# Side-chain swaps in an antibody against a BlaI/MecI/CopY family transcriptional regulator

The target, a BlaI/MecI/CopY family transcriptional regulator: MGDAKLGLVETHFAEIIWAHEPIGSRELAEICSRELNWKRPTTYNVLRKLCEKGIFQNVKGVVSSVLSREEYYGMQGEEFVEEAFRGSLPAFIAAFTSRKQLSDKEIAEIMNIINGEKG

The starting antibody Fv, numbered sequentially along each chain: VH: QITLKESGPTLVKPTQTLTLTCTVSGFSLTSNEVNWIRQPPGKALEWLGVIFSSGYKYYNAAFMSRLTITKDNSKNQVVLTMNNMDPVDTATYYCARADEESEMTVFGYWGQGTLVTVSS VL: DIQMTQSPSSLSASVGDRVTITCKASQDIDKYLAWYQQKPGKAPKLLIYDASKRHTGVPDRFSGSGYGTDFTFTISSLQPEDIATYFCQQDWLGGLTFGQGTKLEIK

A model of the two together, with the target as the first chain:
Amino acid sequence: MGDAKLGLVETHFAEIIWAHEPIGSRELAEICSRELNWKRPTTYNVLRKLCEKGIFQNVKGVVSSVLSREEYYGMQGEEFVEEAFRGSLPAFIAAFTSRKQLSDKEIAEIMNIINGEKG
Amino acid sequence: QITLKESGPTLVKPTQTLTLTCTVSGFSLTSNEVNWIRQPPGKALEWLGVIFSSGYKYYNAAFMSRLTITKDNSKNQVVLTMNNMDPVDTATYYCARADEESEMTVFGYWGQGTLVTVSS
Amino acid sequence: DIQMTQSPSSLSASVGDRVTITCKASQDIDKYLAWYQQKPGKAPKLLIYDASKRHTGVPDRFSGSGYGTDFTFTISSLQPEDIATYFCQQDWLGGLTFGQGTKLEIK
């Protein structure tokens, strides 16, 4: 899977792609000029970098994701749990809930998700 | 074969609204952008605006207050509407398709152009 | 708005001559300059893009060079069918702008 981690600026760029894909690369550069104040070479260089990381693809000037937004952030969460909690999802949940209480509704929703995965 | 063809009135009176239709063939408006460019007689070309495949539009600031570009993907048509025409708007109007793989917007495919004269 | 200024505004040359036309941008546009040929009553024809890349089907005698603000278009050996107006186009910021053109005639 290679190192797919994005910096802060690259994350803003990725969010633009996920919101507009599939998108032509010239249209993407125009959006990035307005929203990120990026010059055209910057947009194309960063796009090439993220395509090399396997997050996006550019096929004949049409940009689309290889990793969906959900897939990317799921992988970041998994990596964080691995690094900070030695891969223990229960340890992460315990630390998270020590700062923020889950409502009964949230607990029920989480249980449905977990039970559906095992289904 | 890729073609673009402009159609609409060739004579417009001052203050009237110009509507031109670009009919395209050989490519899809769902995957390609179309631009409008005009050329006053004996003068430089002027870019008017673009409609991207998504439907997002970007207009030349000099014209944006009176310019509208729309499209119908299923009819292969791109429509230019320009309000409040003036004799200085007399020009040949072109629609053009940008080349797919170039980083800069360049036009390898043009319509034949239509001369629009604005006079009383 | 980025202004494109061409030189000369017109020129006359003989078949076989080397012809050079320049285009100056009012600000740095990196490599994002194109050259077109336009014959009377016809739509423009794209020749060069990204300052130096020949468009498909364009003869080798047409070439471009430059970066930043100063760009050059060259016809290495002028042919009779090259009678036309030539102009540059930028695509950097604030939309597209075109040079005013250079009218090329054969002596």

Nothing here is measured; all structures and outcomes are computed predictions.

## Heavy-chain Tyr58→Ser

Is this variant predicted to bind more strongly or more weakly than the start? More strongly. The CDR-H2 tyrosine rests against target Glu30, whereas serine only grazes Glu30 and Arg34. Light-chain Leu93 now reaches target Ala29, so removing the ring may let the helix settle closer. This becomes the parent, the best design so far, on which the next step builds.

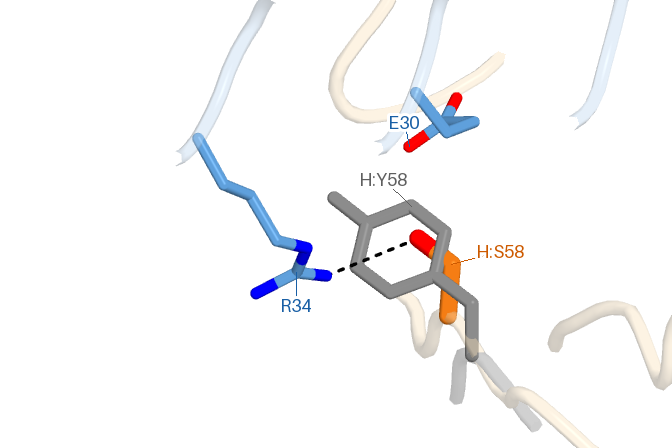
Heavy-chain Tyr58→Ser, with the old side chain gray, the new one orange, and target Glu30 and Arg34 blue. Here and below, any dashes link polar atoms that lie close in one sampled model; the text goes by what most predictions agree on, which may be fewer bonds.

## Heavy-chain Glu101→Ser, light-chain Trp92→Ala and Leu93→Asn

With these swaps, is predicted binding tightened or loosened? Tightened, by the look of it. Light-chain Ala92 gives up tryptophan's contact with target Lys39 but forms a backbone-to-backbone hydrogen bond with Arg40. Light-chain Asn93 retains only target Lys39 among leucine's packing partners, and heavy-chain Ser101 lets go of target Lys60. The backbone bond may outweigh the lost packing, though no swap is isolated. All three carry forward.

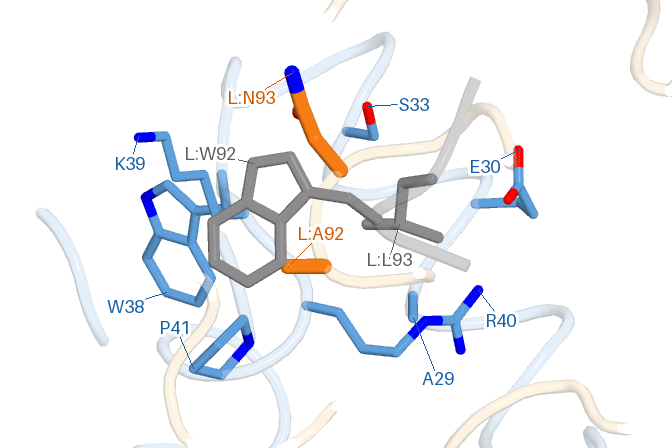
Light-chain Leu93→Asn and Trp92→Ala with target Ala29, Glu30, Lys39, Arg40 and Pro41.

## Light-chain Ala92→Val

Can you tell whether valine improves or worsens modelled binding? It improves it. Valine keeps the backbone bond to target Arg40 and leans on Lys39 instead of Pro41. A compact branched group plausibly adds packing without pushing the backbones apart. Valine joins the parent.

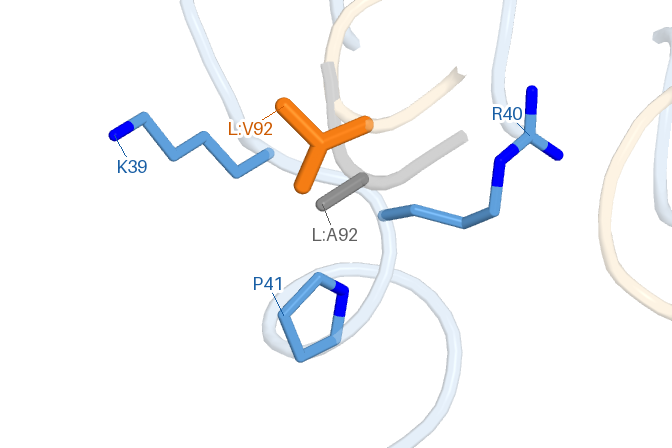
Light-chain Ala92→Val with target Lys39, Arg40 and Pro41.

## Heavy-chain Asp99→Ile and Ser102→Glu, light-chain Asp30→Ser

Is this a stronger or weaker predicted binder? Neither; it is about on par with the parent, which stays. Both heavy-chain positions lose backbone hydrogen bonds to target Arg26, while light-chain Ser30 barely reaches target Pro41. Perhaps in compensation, heavy-chain Glu102 finds target Ser25, Lys60 and Gly61.

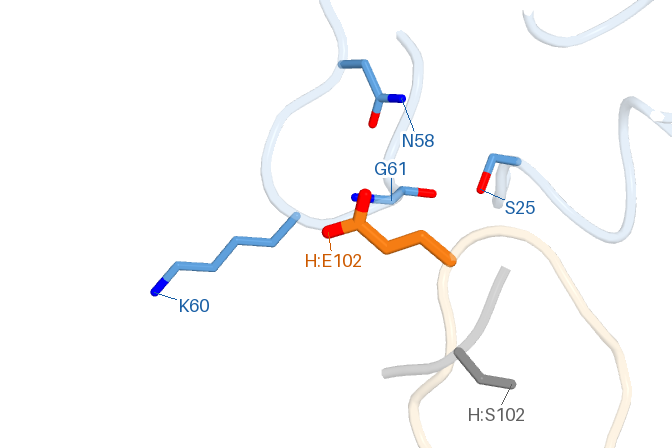
Heavy-chain Ser102→Glu with target Ser25, Lys60 and Gly61, the old binder laid onto the new pose.

## Heavy-chain Met104→Phe, light-chain Gly94→Arg

Does this pair tighten or loosen computed binding? Seemingly neither. Phenylalanine adds packing against target Arg40, Pro41 and Tyr44. The new arginine touches target Ser33 but lies near Arg34, where like charges may cancel any benefit. The parent is unchanged.

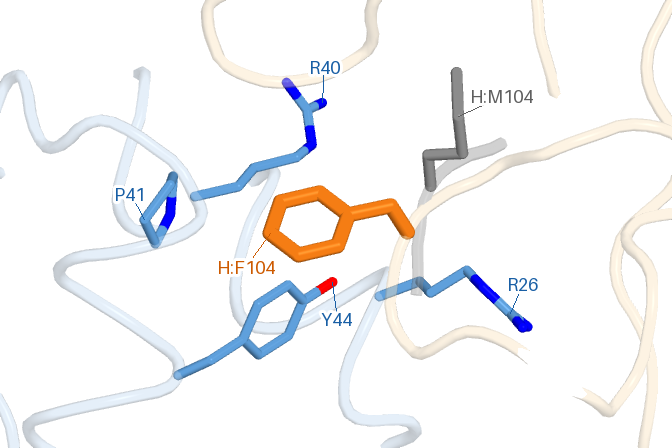
Heavy-chain Met104→Phe with target Arg26, Arg40, Pro41 and Tyr44.

## Heavy-chain Asp99→Arg, light-chain Gly94→Arg

Do these arginines improve or worsen predicted binding? They improve it. Where glycine made little contact, light-chain Arg94 now hydrogen-bonds to target Ser33, Asn37 and the backbone of Asn37 and Trp38. Heavy-chain Arg99 loses aspartate's backbone bond to target Arg26. The new network seems the likelier cause, since arginine has the reach and donors to suit a loop, but the same light-chain swap sat differently in the previous step. Both swaps carry forward.

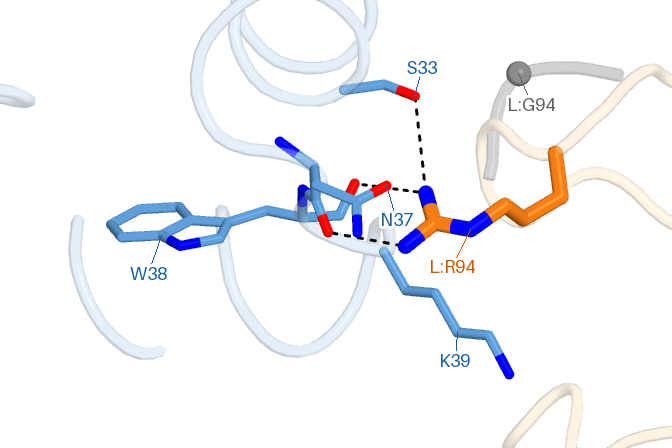
Light-chain Gly94→Arg with target Ser33, Asn37, Trp38 and Lys39, the old binder laid onto the new pose.

## Heavy-chain Glu103→Phe

Should we expect a stronger or weaker binder? The prediction is far weaker, so the parent stays. Phenylalanine preserves the contacts with target Tyr44 and adds Ser25, but the backbone bond to Arg40 disappears, as does that of light-chain Asp91. A bulky, uncharged ring may unsettle the fit around this positive target residue.

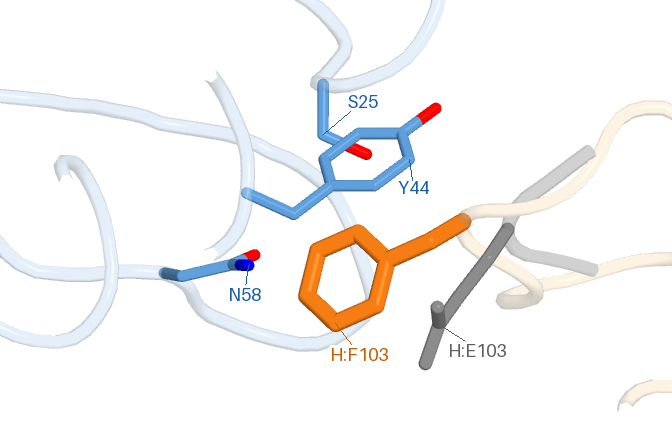
Heavy-chain Glu103→Phe with target Ser25, Tyr44 and Asn58.

## Heavy-chain Glu33→Arg and Ser58→Gly

Is modelled binding tightened or loosened here? Greatly loosened, and the pair is dropped. In the parent, the glutamate forms a salt bridge with target Arg26 and the serine hydrogen-bonds to target Glu30. The variant cannot be placed reliably, so repulsion between arginines is only a plausible explanation.

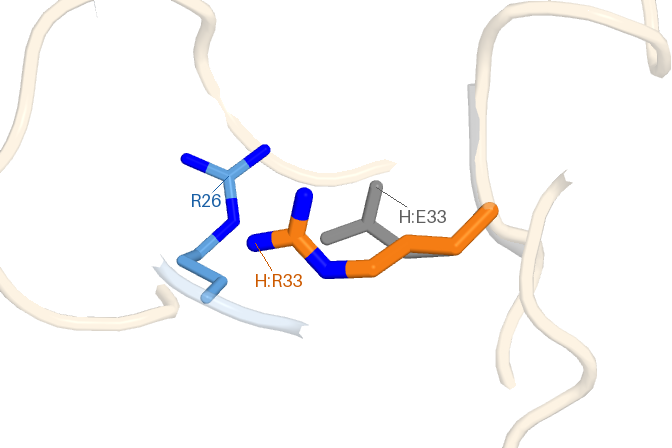
Heavy-chain Glu33→Arg with target Arg26, the variant laid onto the parent's pose.

## Heavy-chain Ser54→Tyr, Tyr56→Arg and Glu103→Asp

Would you say this trio improves or worsens predicted binding? It worsens it sharply. Heavy-chain Tyr54 trades a hydrogen bond with target Glu27 for contact with Pro22. Heavy-chain Arg56 gains salt bridges to target Glu27 and Glu30, but faces a like charge at Arg34, formerly a hydrogen-bond partner. Aspartate keeps glutamate's contacts, so suspicion falls on the CDR-H2 pair. None is kept.

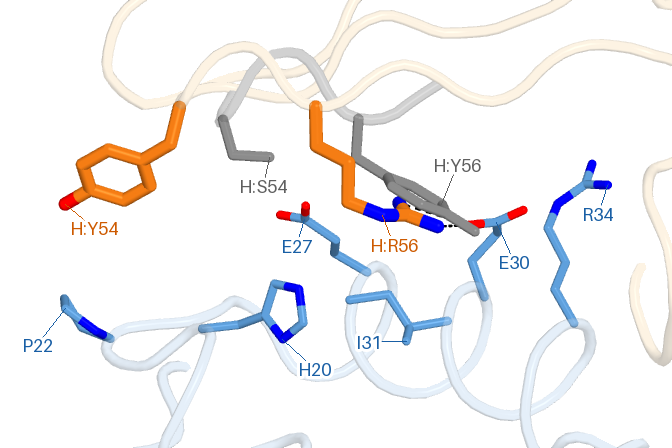
Heavy-chain Tyr56→Arg and Ser54→Tyr with target Pro22, Glu27, Glu30, Ile31 and Arg34.

## Light-chain Asp28→Trp

Does tryptophan make a stronger or weaker predicted binder? Weaker. Aspartate's backbone hydrogen bond to target Lys39 goes, and the ring finds no lasting partner. Light-chain Gln27 also loses that lysine, suggesting that aspartate helps position CDR-L1. Aspartate stays.

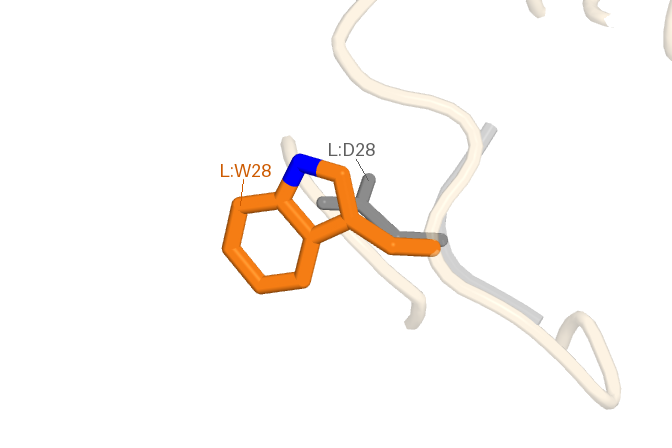
Light-chain Asp28→Trp, with no target residue near enough to draw.

## Heavy-chain Ser54→Asp, Tyr56→Ile and Ser58→Gly

With these swaps, is computed binding tightened or loosened? Much loosened. Aspartate replaces a hydrogen bond to target Glu27 with a nearby like charge. Isoleucine touches target Glu27 but abandons Glu30, Ile31 and Arg34, and glycine loses serine's bond to Glu30. Each could contribute, and the parent stands.

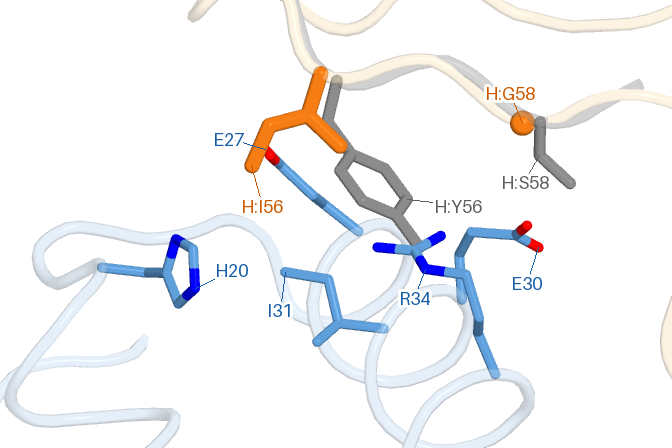
Heavy-chain Tyr56→Ile and Ser58→Gly with target Glu27, Glu30, Ile31 and Arg34.

## Heavy-chain Ser54→Gly

Does glycine improve or worsen predicted binding? Neither; it looks neutral. A backbone hydrogen bond to target Glu27 apparently substitutes for serine's, making the hydroxyl dispensable. The parent retains serine.

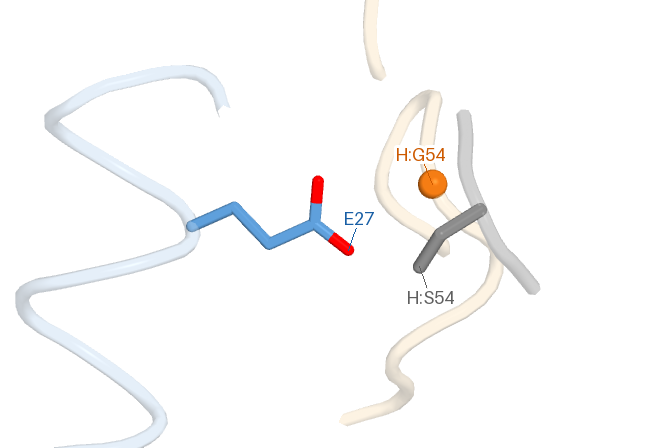
Heavy-chain Ser54→Gly with target Glu27.

## Light-chain Asp28→Glu and Asn93→Val

Is this variant modelled as stronger or weaker than the parent? Weaker. In the parent, the asparagine hydrogen-bonds with target Glu30, Ser33 and the Arg40 backbone. Valine, lacking a polar side chain, merely rests against target Lys39, while glutamate loses aspartate's backbone bond to that lysine. Either loss could matter, and neither swap is kept.

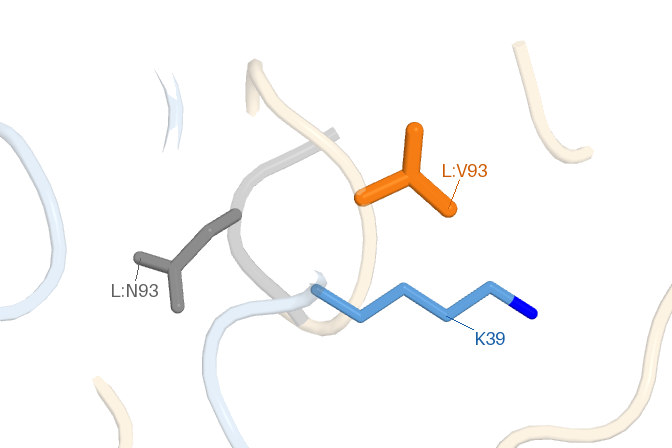
Light-chain Asn93→Val with target Lys39, the old binder laid onto the new pose.

## Light-chain Gln27→Asp and Arg94→Ile

Does this step tighten or loosen predicted binding? It appears to loosen it. Aspartate turns a hydrogen bond with target Lys39 into a salt bridge. Isoleucine lies against target Ser33 and Arg34 but forfeits the bonds to Asn37 and Trp38, probably the greater effect. The parent stays.

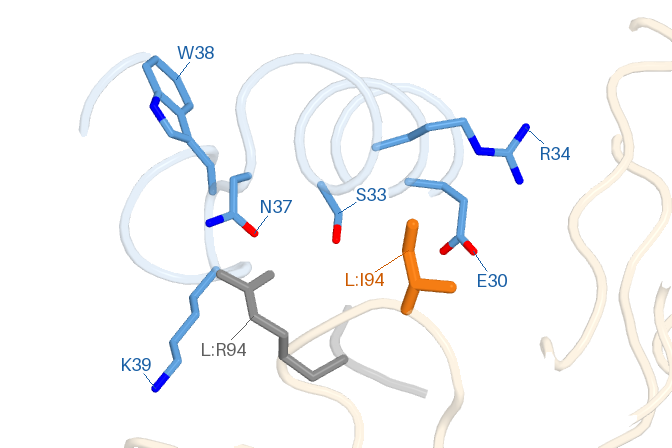
Light-chain Arg94→Ile with target Ser33, Arg34, Asn37, Trp38 and Lys39.

## Heavy-chain Tyr56→Arg, light-chain Gln27→Asp and Tyr32→Glu

Can you tell whether these charges improve or worsen modelled binding? They worsen it. The arginine again pairs with target Glu27 and Glu30 while sitting near Arg34, and the aspartate pairs with target Lys39. Light-chain Glu32 keeps target Pro41 but loses Arg40 and Tyr44. The salt bridges seemingly cannot repay the loss of both tyrosines, and the swaps are dropped.

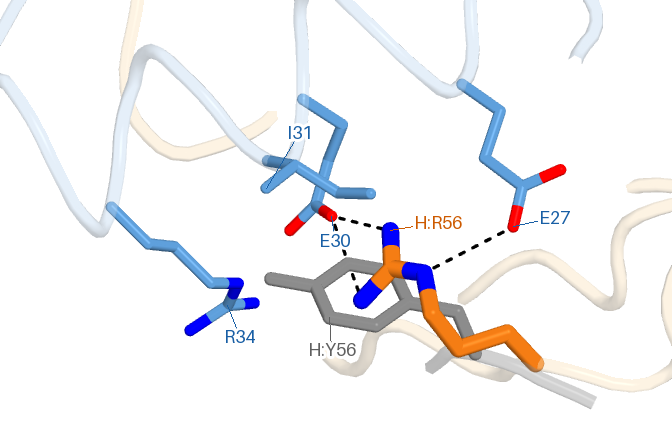
Heavy-chain Tyr56→Arg with target Glu27, Glu30, Ile31 and Arg34.

## Heavy-chain Phe52→Met and Ser58→Gly

Is this a stronger or weaker predicted binder? Far weaker, so the parent stands. Methionine still touches target Glu27 and Glu30 but misses Arg26, which the ring covered. Glycine loses serine's hydrogen bond to target Glu30, and light-chain Asn93 loses its own. Lost packing and a more flexible CDR-H2 may both contribute.

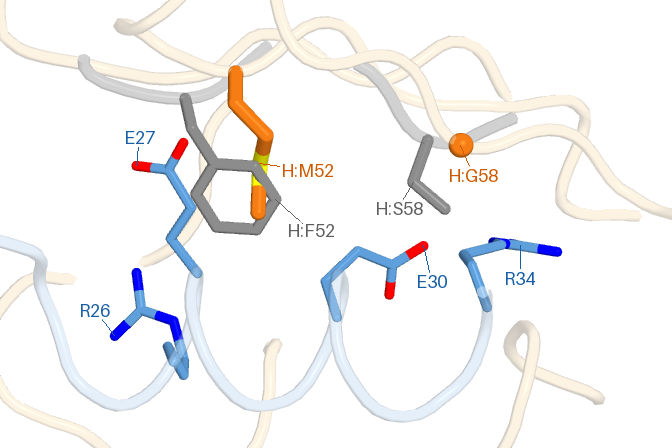
Heavy-chain Phe52→Met and Ser58→Gly with target Arg26, Glu27, Glu30 and Arg34.

## What the target wants from a binder

The best design overall comes from the sixth step: VH: QITLKESGPTLVKPTQTLTLTCTVSGFSLTSNEVNWIRQPPGKALEWLGVIFSSGYKSYNAAFMSRLTITKDNSKNQVVLTMNNMDPVDTATYYCARARESSEMTVFGYWGQGTLVTVSS VL: DIQMTQSPSSLSASVGDRVTITCKASQDIDKYLAWYQQKPGKAPKLLIYDASKRHTGVPDRFSGSGYGTDFTFTISSLQPEDIATYFCQQDVNRGLTFGQGTKLEIK

It carries heavy-chain Tyr58→Ser, Asp99→Arg and Glu101→Ser with light-chain Trp92→Val, Leu93→Asn and Gly94→Arg, and is predicted to bind far better than the start.

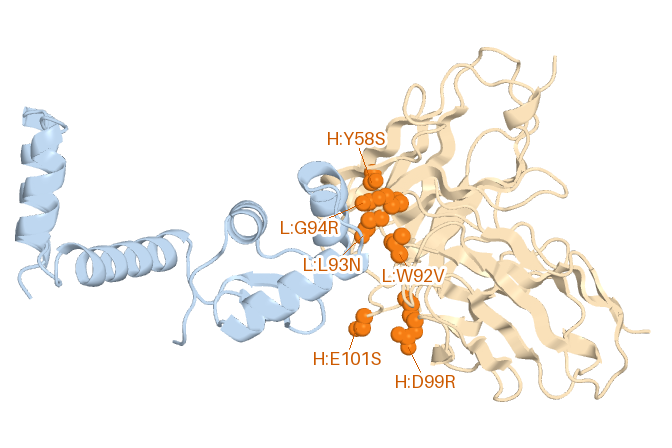
The final complex, target pale blue and binder pale orange, with side chains that differ from the start as orange spheres.

Along the target helix from Arg26 to Arg34, the predictions favor a heavy chain with an acid at 33, aromatic rings at 52 and 56, serine or glycine at 54, and serine at 58. Near target Arg40 and Tyr44, they favor heavy-chain Glu103 and light-chain Tyr32, with light-chain Asp91 supplying an untested salt bridge.

Around the target loop from Asn37 to Lys39, they favor a light chain with aspartate at 28, compact valine at 92, and hydrogen-bonding asparagine and arginine at 93 and 94.

They disfavor large rings at heavy-chain 103 and light-chain 28. Less certainly, because those swaps come in groups, they disfavor like charges beside target Arg26, Glu27 or Arg34, glycine at heavy-chain 58, and salt bridges gained at the cost of existing packing and hydrogen bonds.